The target is an SRPBCC domain-containing protein from Phenylobacterium sp.

Target sequence: MEHRVGIQAPAEVIWEVLADLKSWEQWCKLYPKAAGEIRIGSVLDITLALPGRPEEEIHPTVLEWVPNEQLHWRLTMLGGLVKTTRFFEIETLAAESCIVSNGELIAGLIGPRLGKRMGRTIYRAFVQMNDDLKARAELLWQRRKD

Starting minibinder sequence: MRRRNLTPEEIAAIFRRLNERANALRREVFAFYLAGRYDEGMRIARRLHRAYRRRDEFMEEYAQ

Predicted complex (target, then binder):
């Protein structure tokens, strides 16, 4: 499950927005609160606000990350019955133009069933997050060009 | 290394190969993650990073 958006900013600017978890509450509707360090094995503290559902507190564990390019995390829910891997990827097209991929892998005993039931809601949330990220990153980049 | 004079067809073919390599590695990363083999997926993700870099460097060199 994956959504892509074109963002007219350098990869470094997009990464600064994405990697600054404390600032997510300023721009990210999907994750209205986020804290922790982006470091392999770190456990993050994140509030998840899926459209039409109550907010949930989640504690994903960071997997691989590469500045300006990749952030992956894993999350186990329902005692291991649902396992997800979140991914954000930045691909540079030109100096001020990137494609950002935003998605999630859903596994575990009941993961595929949950993915079928909630897939549209989750996909729409990733579209919204990419739009929020685009707006924030492009604004930041425009201000720096001044 | 040395810049070469490549035809548009050669440029497209090389870019396609570099893209296909990166896409194959990305699929491998996600297959390991889905199987719960996170350390193996993370090792492949570093190779994916290098594949993205090689593709991007090629495009910088030959894109006008």
């Amino acid at each position: 499950m994956e959504h892509r958006v074109g963002i007219q900013a350098p990869a470094e600017v997009i990464w600064e927005v994405l990697a600054d978890l404390k600032s997510w509450e300023q721009w990210c509707k999907l994750y209205p609160k986020a804290a922790g360090e982006i470091r392999i094995g770190s456990v993050l503290d994140i509030t998840l606000a899926l459209p039409g559902r109550p907010e949930e507190e989640i504690h994903p564990t960071v997997l691989e990350w590469v500045p300006n390019e990749q952030l992956h995390w894993r999350l186990t829910m329902l005692g291991g019955l649902v396992k997800t891997t979140r991914f954000f990827e930045i691909e540079t097209l030109a100096a001020e133009s990137c494609i950002v991929s935003n998605g999630e892998l859903i596994a575990g005993l009941i993961g595929p069933r949950l993915g079928k039931r909630m897939g549209r809601t989750i996909y729409r949330a990733f579209v919204q997050m990419n739009d929020d990220l685009k707006a924030r990153a492009e604004l930041l980049w425009q201000r720096r060009k001044d | 290394m040395r810049r070469r004079n490549l035809t548009p067809e050669e440029i497209a073919a090389i870019f396609r190969r570099l893209n296909e390599r990166a896409n194959a590695l990305r699929r491998e990363v996600f297959a390991f993650y889905l199987a719960g083999r996170y350390d193996e997926g993370m090792r492949i993700a570093r190779r994916l990073h290098r594949a993205y870099r090689r593709r991007d460097e090629f495009m910088e060199e030959y894109a006008q």

All structures and effects on binding described here are computed predictions, not measurements.

In the Y33R variant of the binder, the predicted interaction with the target is greatly weakened. In the starting design, Y33 on helix 1 rests against target L63, H72, T85 and L105 and hydrogen-bonds to H72. With arginine there, the binder cannot be placed reliably. A flexible, charged side chain is probably a poor substitute for a ring that covers nonpolar surface while also supplying a hydrogen bond. The starting design remains the running best.

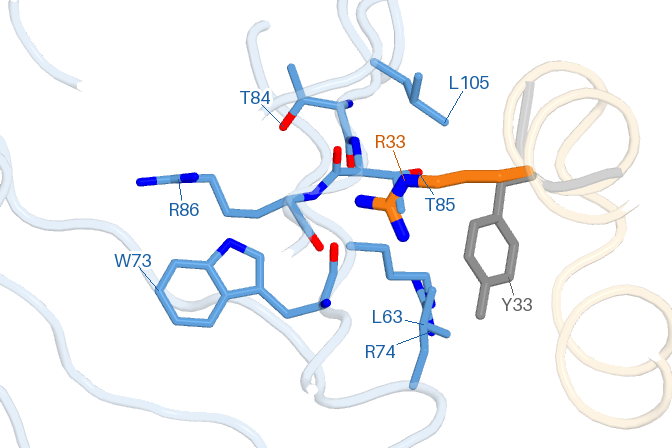
Y33R is overlaid on the earlier pose near target L63, R74, T85 and L105, with the old side chain gray, the new one orange and target residues blue. In every panel, a dashed line is a polar contact in that particular model; a bond that most other predictions lack is treated as absent in the text.

With R26Y/Y52E, predicted binding comes out far weaker than for the running best. Binder R26, on helix 1, forms salt bridges with target E2 and E89, while Y52, on helix 2, lies against target E69. The variant has no dependable bound structure. Removing a positive charge and adding a negative one plausibly suits this acidic surface badly, though the effects of the two edits cannot be separated.

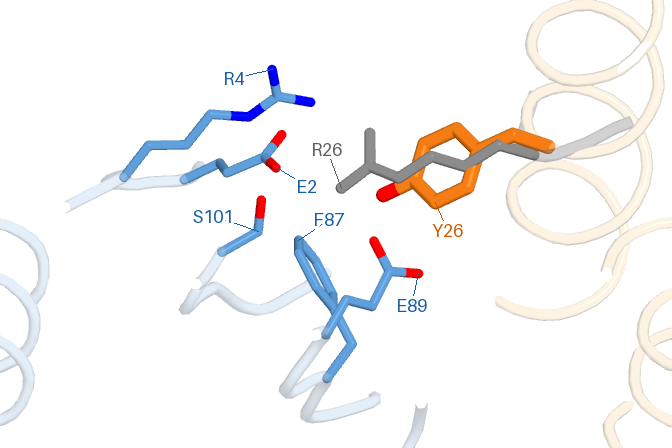
R26Y is overlaid on the earlier pose beside target E2, R4, F87 and E89.

Relative to the running best, F30D/Y38R is predicted to strongly disfavor complex formation. Binder F30, on helix 1, covers target F87 and L105, and binder Y38, on helix 2, meets target L63 and R74. The new contacts are uncertain because no convincing complex emerges. Aspartate would be costly to bury against hydrophobic residues, and arginine could be repelled by target R74, so either edit might be responsible.

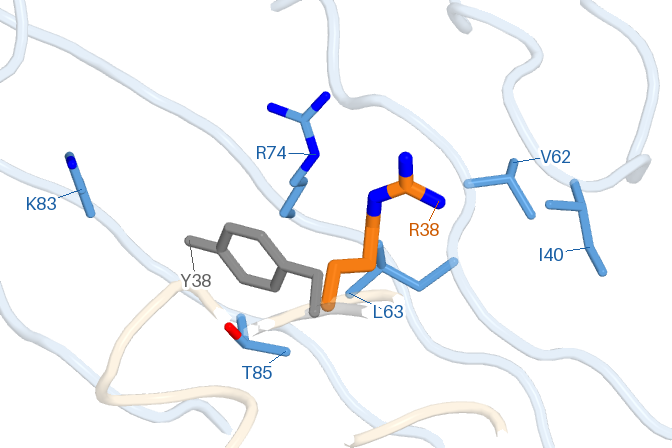
Y38R is superimposed on the earlier pose among target I40, L63, R74 and K83.

In the L34R/D56N variant, the modelled interaction is weakened. On helix 1, binder R34 still touches target L105 as leucine does, but brings a charge to a nonpolar contact. On helix 2, D56 only grazes target T92, and N56 has no lasting partner. Binder M42 also loses its packing against target E64, and binder H49 its packing against E69, so the cost may lie partly away from the edited positions.

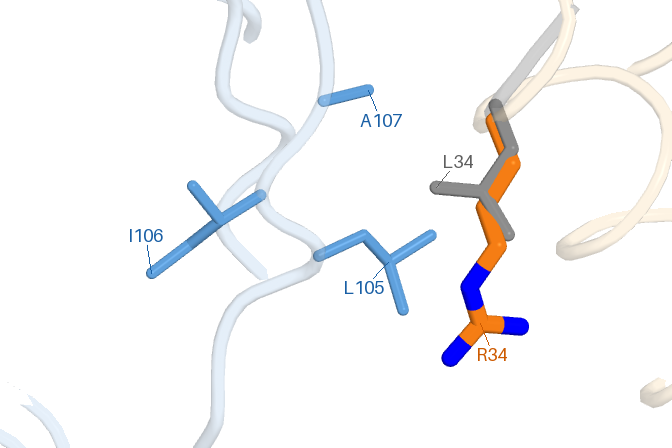
L34R is shown with target L105, I106 and A107.

With F30Y/D56S, computed binding comes out much weaker than for the running best. Binder Y30 keeps the ring's contacts with target F87 and L105 and adds a hydrogen bond to E89, while binder S56 gives up a faint contact with target T92. These changes do not explain so large a drop. Stripping water from the new hydroxyl may cost more than its hydrogen bond returns, but neither edit is tested alone.

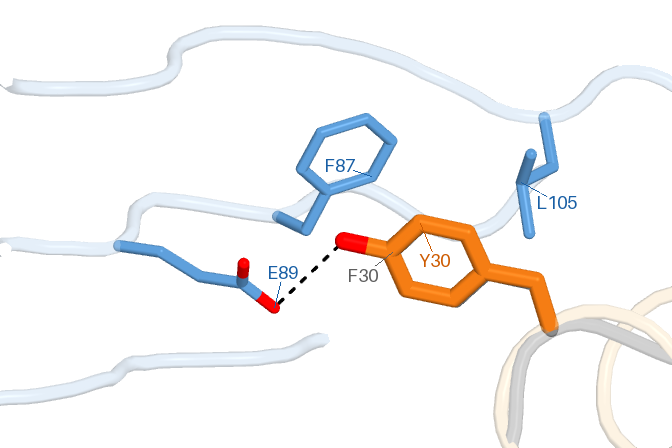
F30Y is shown beside target F87, E89 and L105.

Relative to the running best, A45L seems to disfavor complex formation in the prediction. Binder A45, on helix 2, sits against target E64. Leucine keeps that contact and also reaches target H72, but the salt bridge between binder R46 and E64 disappears. The extra bulk may gain its packing at the expense of a more useful neighboring interaction.

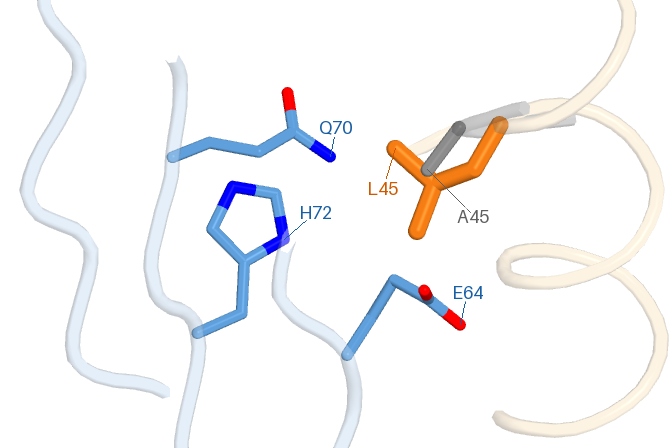
A45L is drawn with target E64, Q70 and H72.

In the Y38S variant, the predicted interaction is sharply weakened. Serine is probably too short to replace the tyrosine's packing against target L63 and R74, and the binder no longer takes up a well-defined position. Because this edit stands alone, it shows that the prediction depends on binder Y38. Both side chains carry a hydroxyl, which suggests that the ring's surface and reach are what matter.

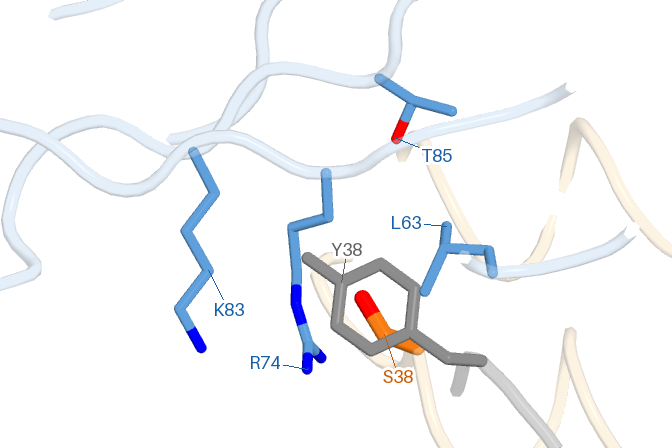
Y38S is shown among target L63, R74, K83 and T85.

With M59R, predicted binding comes out stronger than for the running best. Binder M59, near the end of helix 2, has no consistent contact with the target. Arginine forms a salt bridge with target E91, hydrogen-bonds to the backbone of T92 and lies against L93. Binder Y52 also gains a hydrogen bond to target E89. Arginine seems well matched here, since its charged tip can engage both an acid and the backbone while its long stem offers packing surface. M59R is carried forward in the new running best.

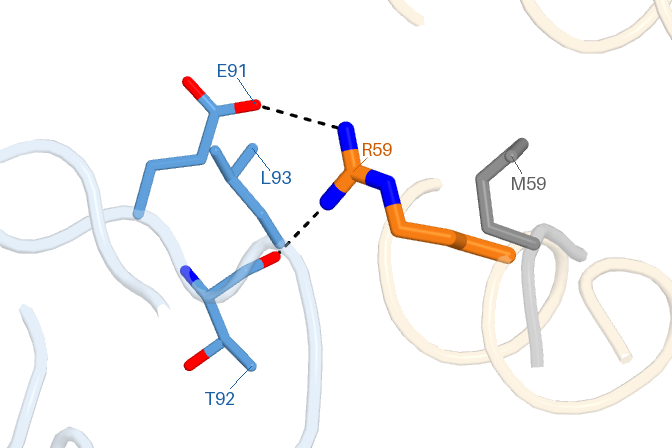
M59R is shown with target E91, T92 and L93.

Relative to this new running best, M42F/Y52N is expected to heavily disfavor complex formation. Binder M42, on helix 2, fits against target I40, L63 and E64, while binder Y52 touches target E69 and hydrogen-bonds to E89. The variant yields no trustworthy arrangement of the two chains. A rigid phenyl ring may not fit where methionine can bend, and asparagine lacks tyrosine's reach, but the share of each is unknown.

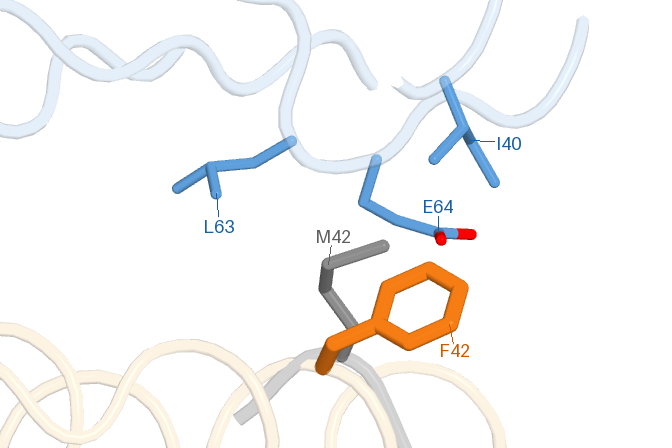
M42F is drawn beside target I40, L63 and E64.

In the D56R/R59E variant, the computed interaction is weakened. Binder R56 gains a salt bridge with target E69, but binder E59 loses the arginine's links to target E91 and the T92 backbone, and merely brushes T92 and L93. The hydrogen bond from binder Y52 to target E89 and the packing of binder R55 against E91 also go. Reversing the charge near E91 probably outweighs the new bridge, in keeping with the gain from M59R.

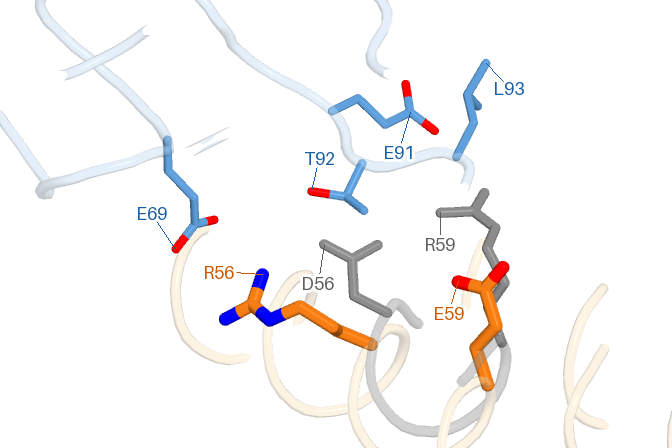
D56R and R59E are shown with target E69, E91, T92 and L93.

With H49M/R55K, modelled binding comes out far weaker than for the running best. On helix 2, binder H49 rests on target V66 and E69 and hydrogen-bonds to E69, while binder R55 lies against target E91 and forms a salt bridge with it. The variant's placement is too uncertain to read contacts from. Methionine cannot replace histidine's hydrogen bond, and lysine keeps arginine's charge without its broad, flat tip. Either difference could matter.

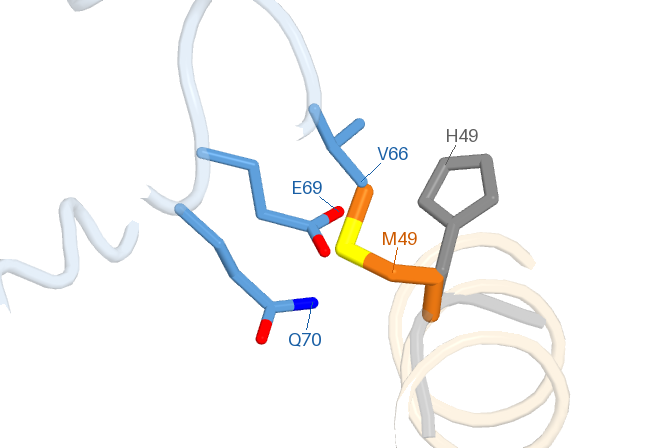
H49M is overlaid on the earlier pose near target V66, E69 and Q70.

Relative to the running best, M42T/R55S is predicted to greatly disfavor complex formation. Both edits shorten a contacting side chain, and no reliable binding geometry results. Threonine probably cannot span target I40, L63 and E64 as methionine does, and serine cannot form a salt bridge with target E91. Binder positions 42 and 55 again look sensitive, although the evidence comes from paired edits.

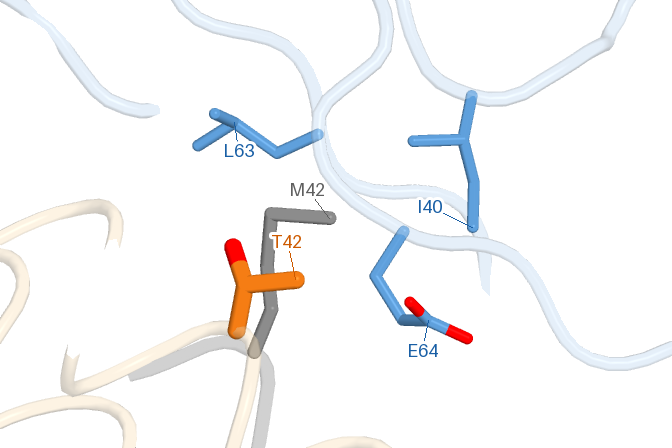
M42T is shown with target I40, L63 and E64.

In the R46Y variant, the predicted interaction is much weakened. Binder R46, on helix 2, forms a salt bridge with target E64, whereas tyrosine finds no stable partner. Binder H49 also stops packing against target E69, and binder Y52 loses its hydrogen bond to E89. The bridge may therefore help hold a longer stretch of helix 2 in position, which would also fit the A45L result.

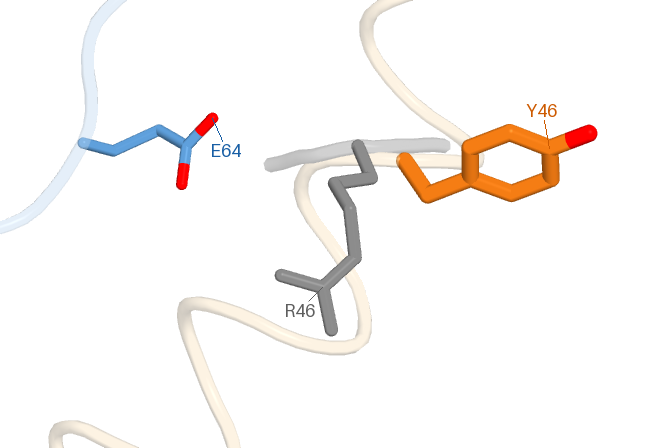
R46Y is drawn beside target E64.

With R26S/H49W, computed binding comes out far weaker than for the running best. Serine at binder position 26 cannot keep the arginine's salt bridges with target E2 and E89, and tryptophan at 49 is much bulkier than the histidine that fits against target V66 and E69. The chains settle into no clear arrangement, so lost charge pairing and crowding both remain possible causes. This result resembles that of R26Y/Y52E, which hints that R26 matters, although each variant carries a second edit.

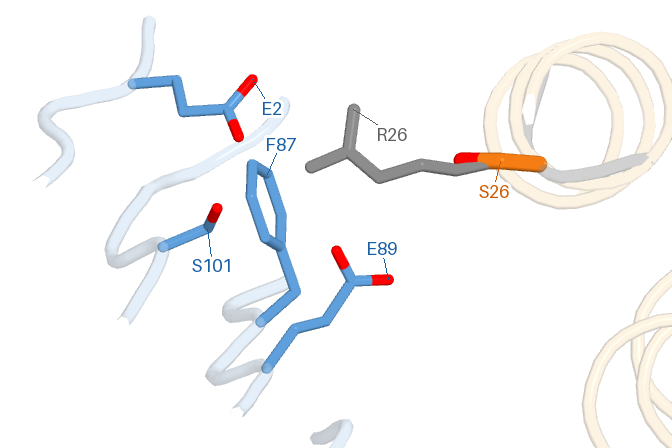
R26S is superimposed on the earlier pose beside target E2, F87, E89 and S101.

Relative to the running best, R53Q/E60V is predicted to favor complex formation. Neither original residue, both on helix 2, keeps up a contact with the target. Binder Q53 only skims target E69, and binder V60 lightly touches target T92, L93 and A94. The clearer change is at binder D56, which now settles against T92 and hydrogen-bonds to its backbone. The pair may help this end of the helix seat itself, though neither edit can be credited alone. Both join M59R in the running best.

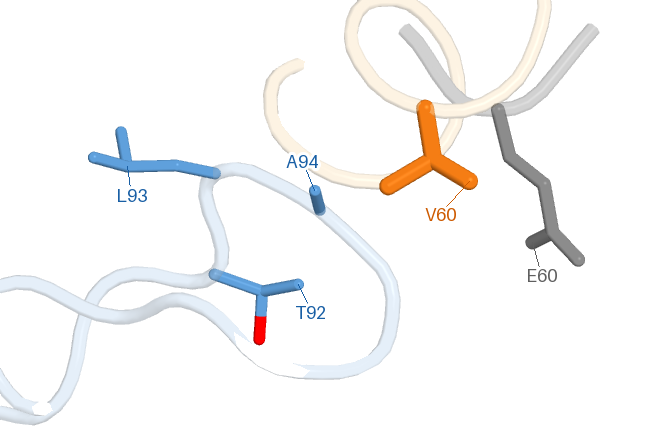
E60V is shown near target T92, L93 and A94.

In the A45S variant, the modelled interaction is weaker than for the running best. Serine keeps the alanine's packing against target E64 and adds a hydrogen bond to it, but binder M42 loses its own contact with E64. As with A45L, a new contact at position 45 comes with the loss of a neighbor's. Alanine may suit this spot because it is small and makes no demands on E64, leaving that residue available to both M42 and R46 of the binder. The edit is not carried forward.

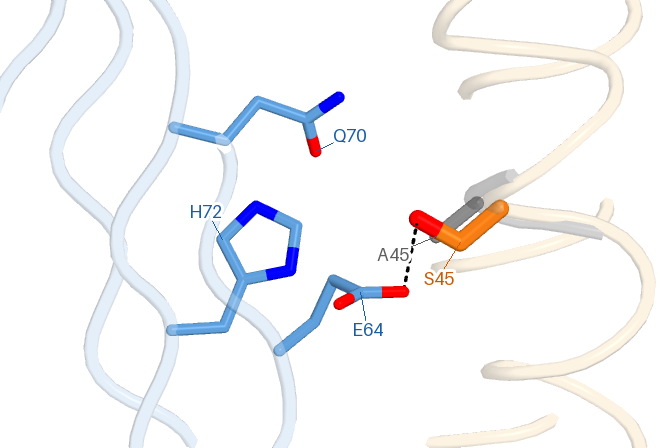
A45S is shown beside target E64, Q70 and H72.

The best design overall is R53Q/M59R/E60V. It is predicted to bind far better than the starting design, and its interface is modelled with confidence.

Final minibinder sequence: MRRRNLTPEEIAAIFRRLNERANALRREVFAFYLAGRYDEGMRIARRLHRAYQRRDEFRVEYAQ

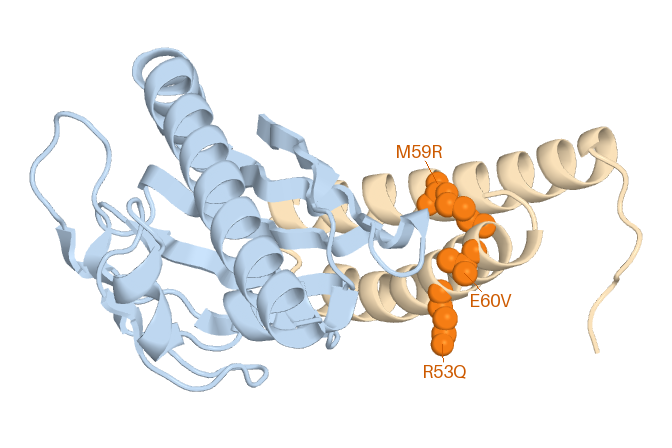
The whole final complex is shown with the target pale blue, the binder pale orange and the side chains introduced by R53Q/M59R/E60V as orange spheres.

Against this target, the predictions favor a binder that covers the nonpolar surface of the strands and meets the nearby glutamates with arginines and hydrogen-bond donors. The covering comes from binder F30, Y33, L34, Y38 and M42, which together lie on target I40, L63, F87 and L105. Single edits support keeping the tyrosine rings at 33 and 38. Paired edits suggest, less firmly, phenylalanine at 30, a nonpolar side chain at 34 and a long, flexible one at 42.

The favored charge pairs are binder R26 with target E2 and E89, binder R46 with target E64, and binder R55 and R59 with target E91, with the most direct evidence for R46 and R59. Binder H49 and Y52 add rings that both pack and hydrogen-bond, to target E69 and E89 respectively. Position 45 fares best as alanine, and Q53 with V60 accompanies a closer fit of binder D56 against target T92.

The changes to avoid, as far as the predictions go, are putting charge on the nonpolar patch, shortening the side chains that cover it, and removing or reversing a positive charge that faces a glutamate. An added contact is no guarantee of a gain, especially when a neighbor loses one. Both predicted improvements come from the far end of helix 2, at positions that have no firm contact with the target to begin with.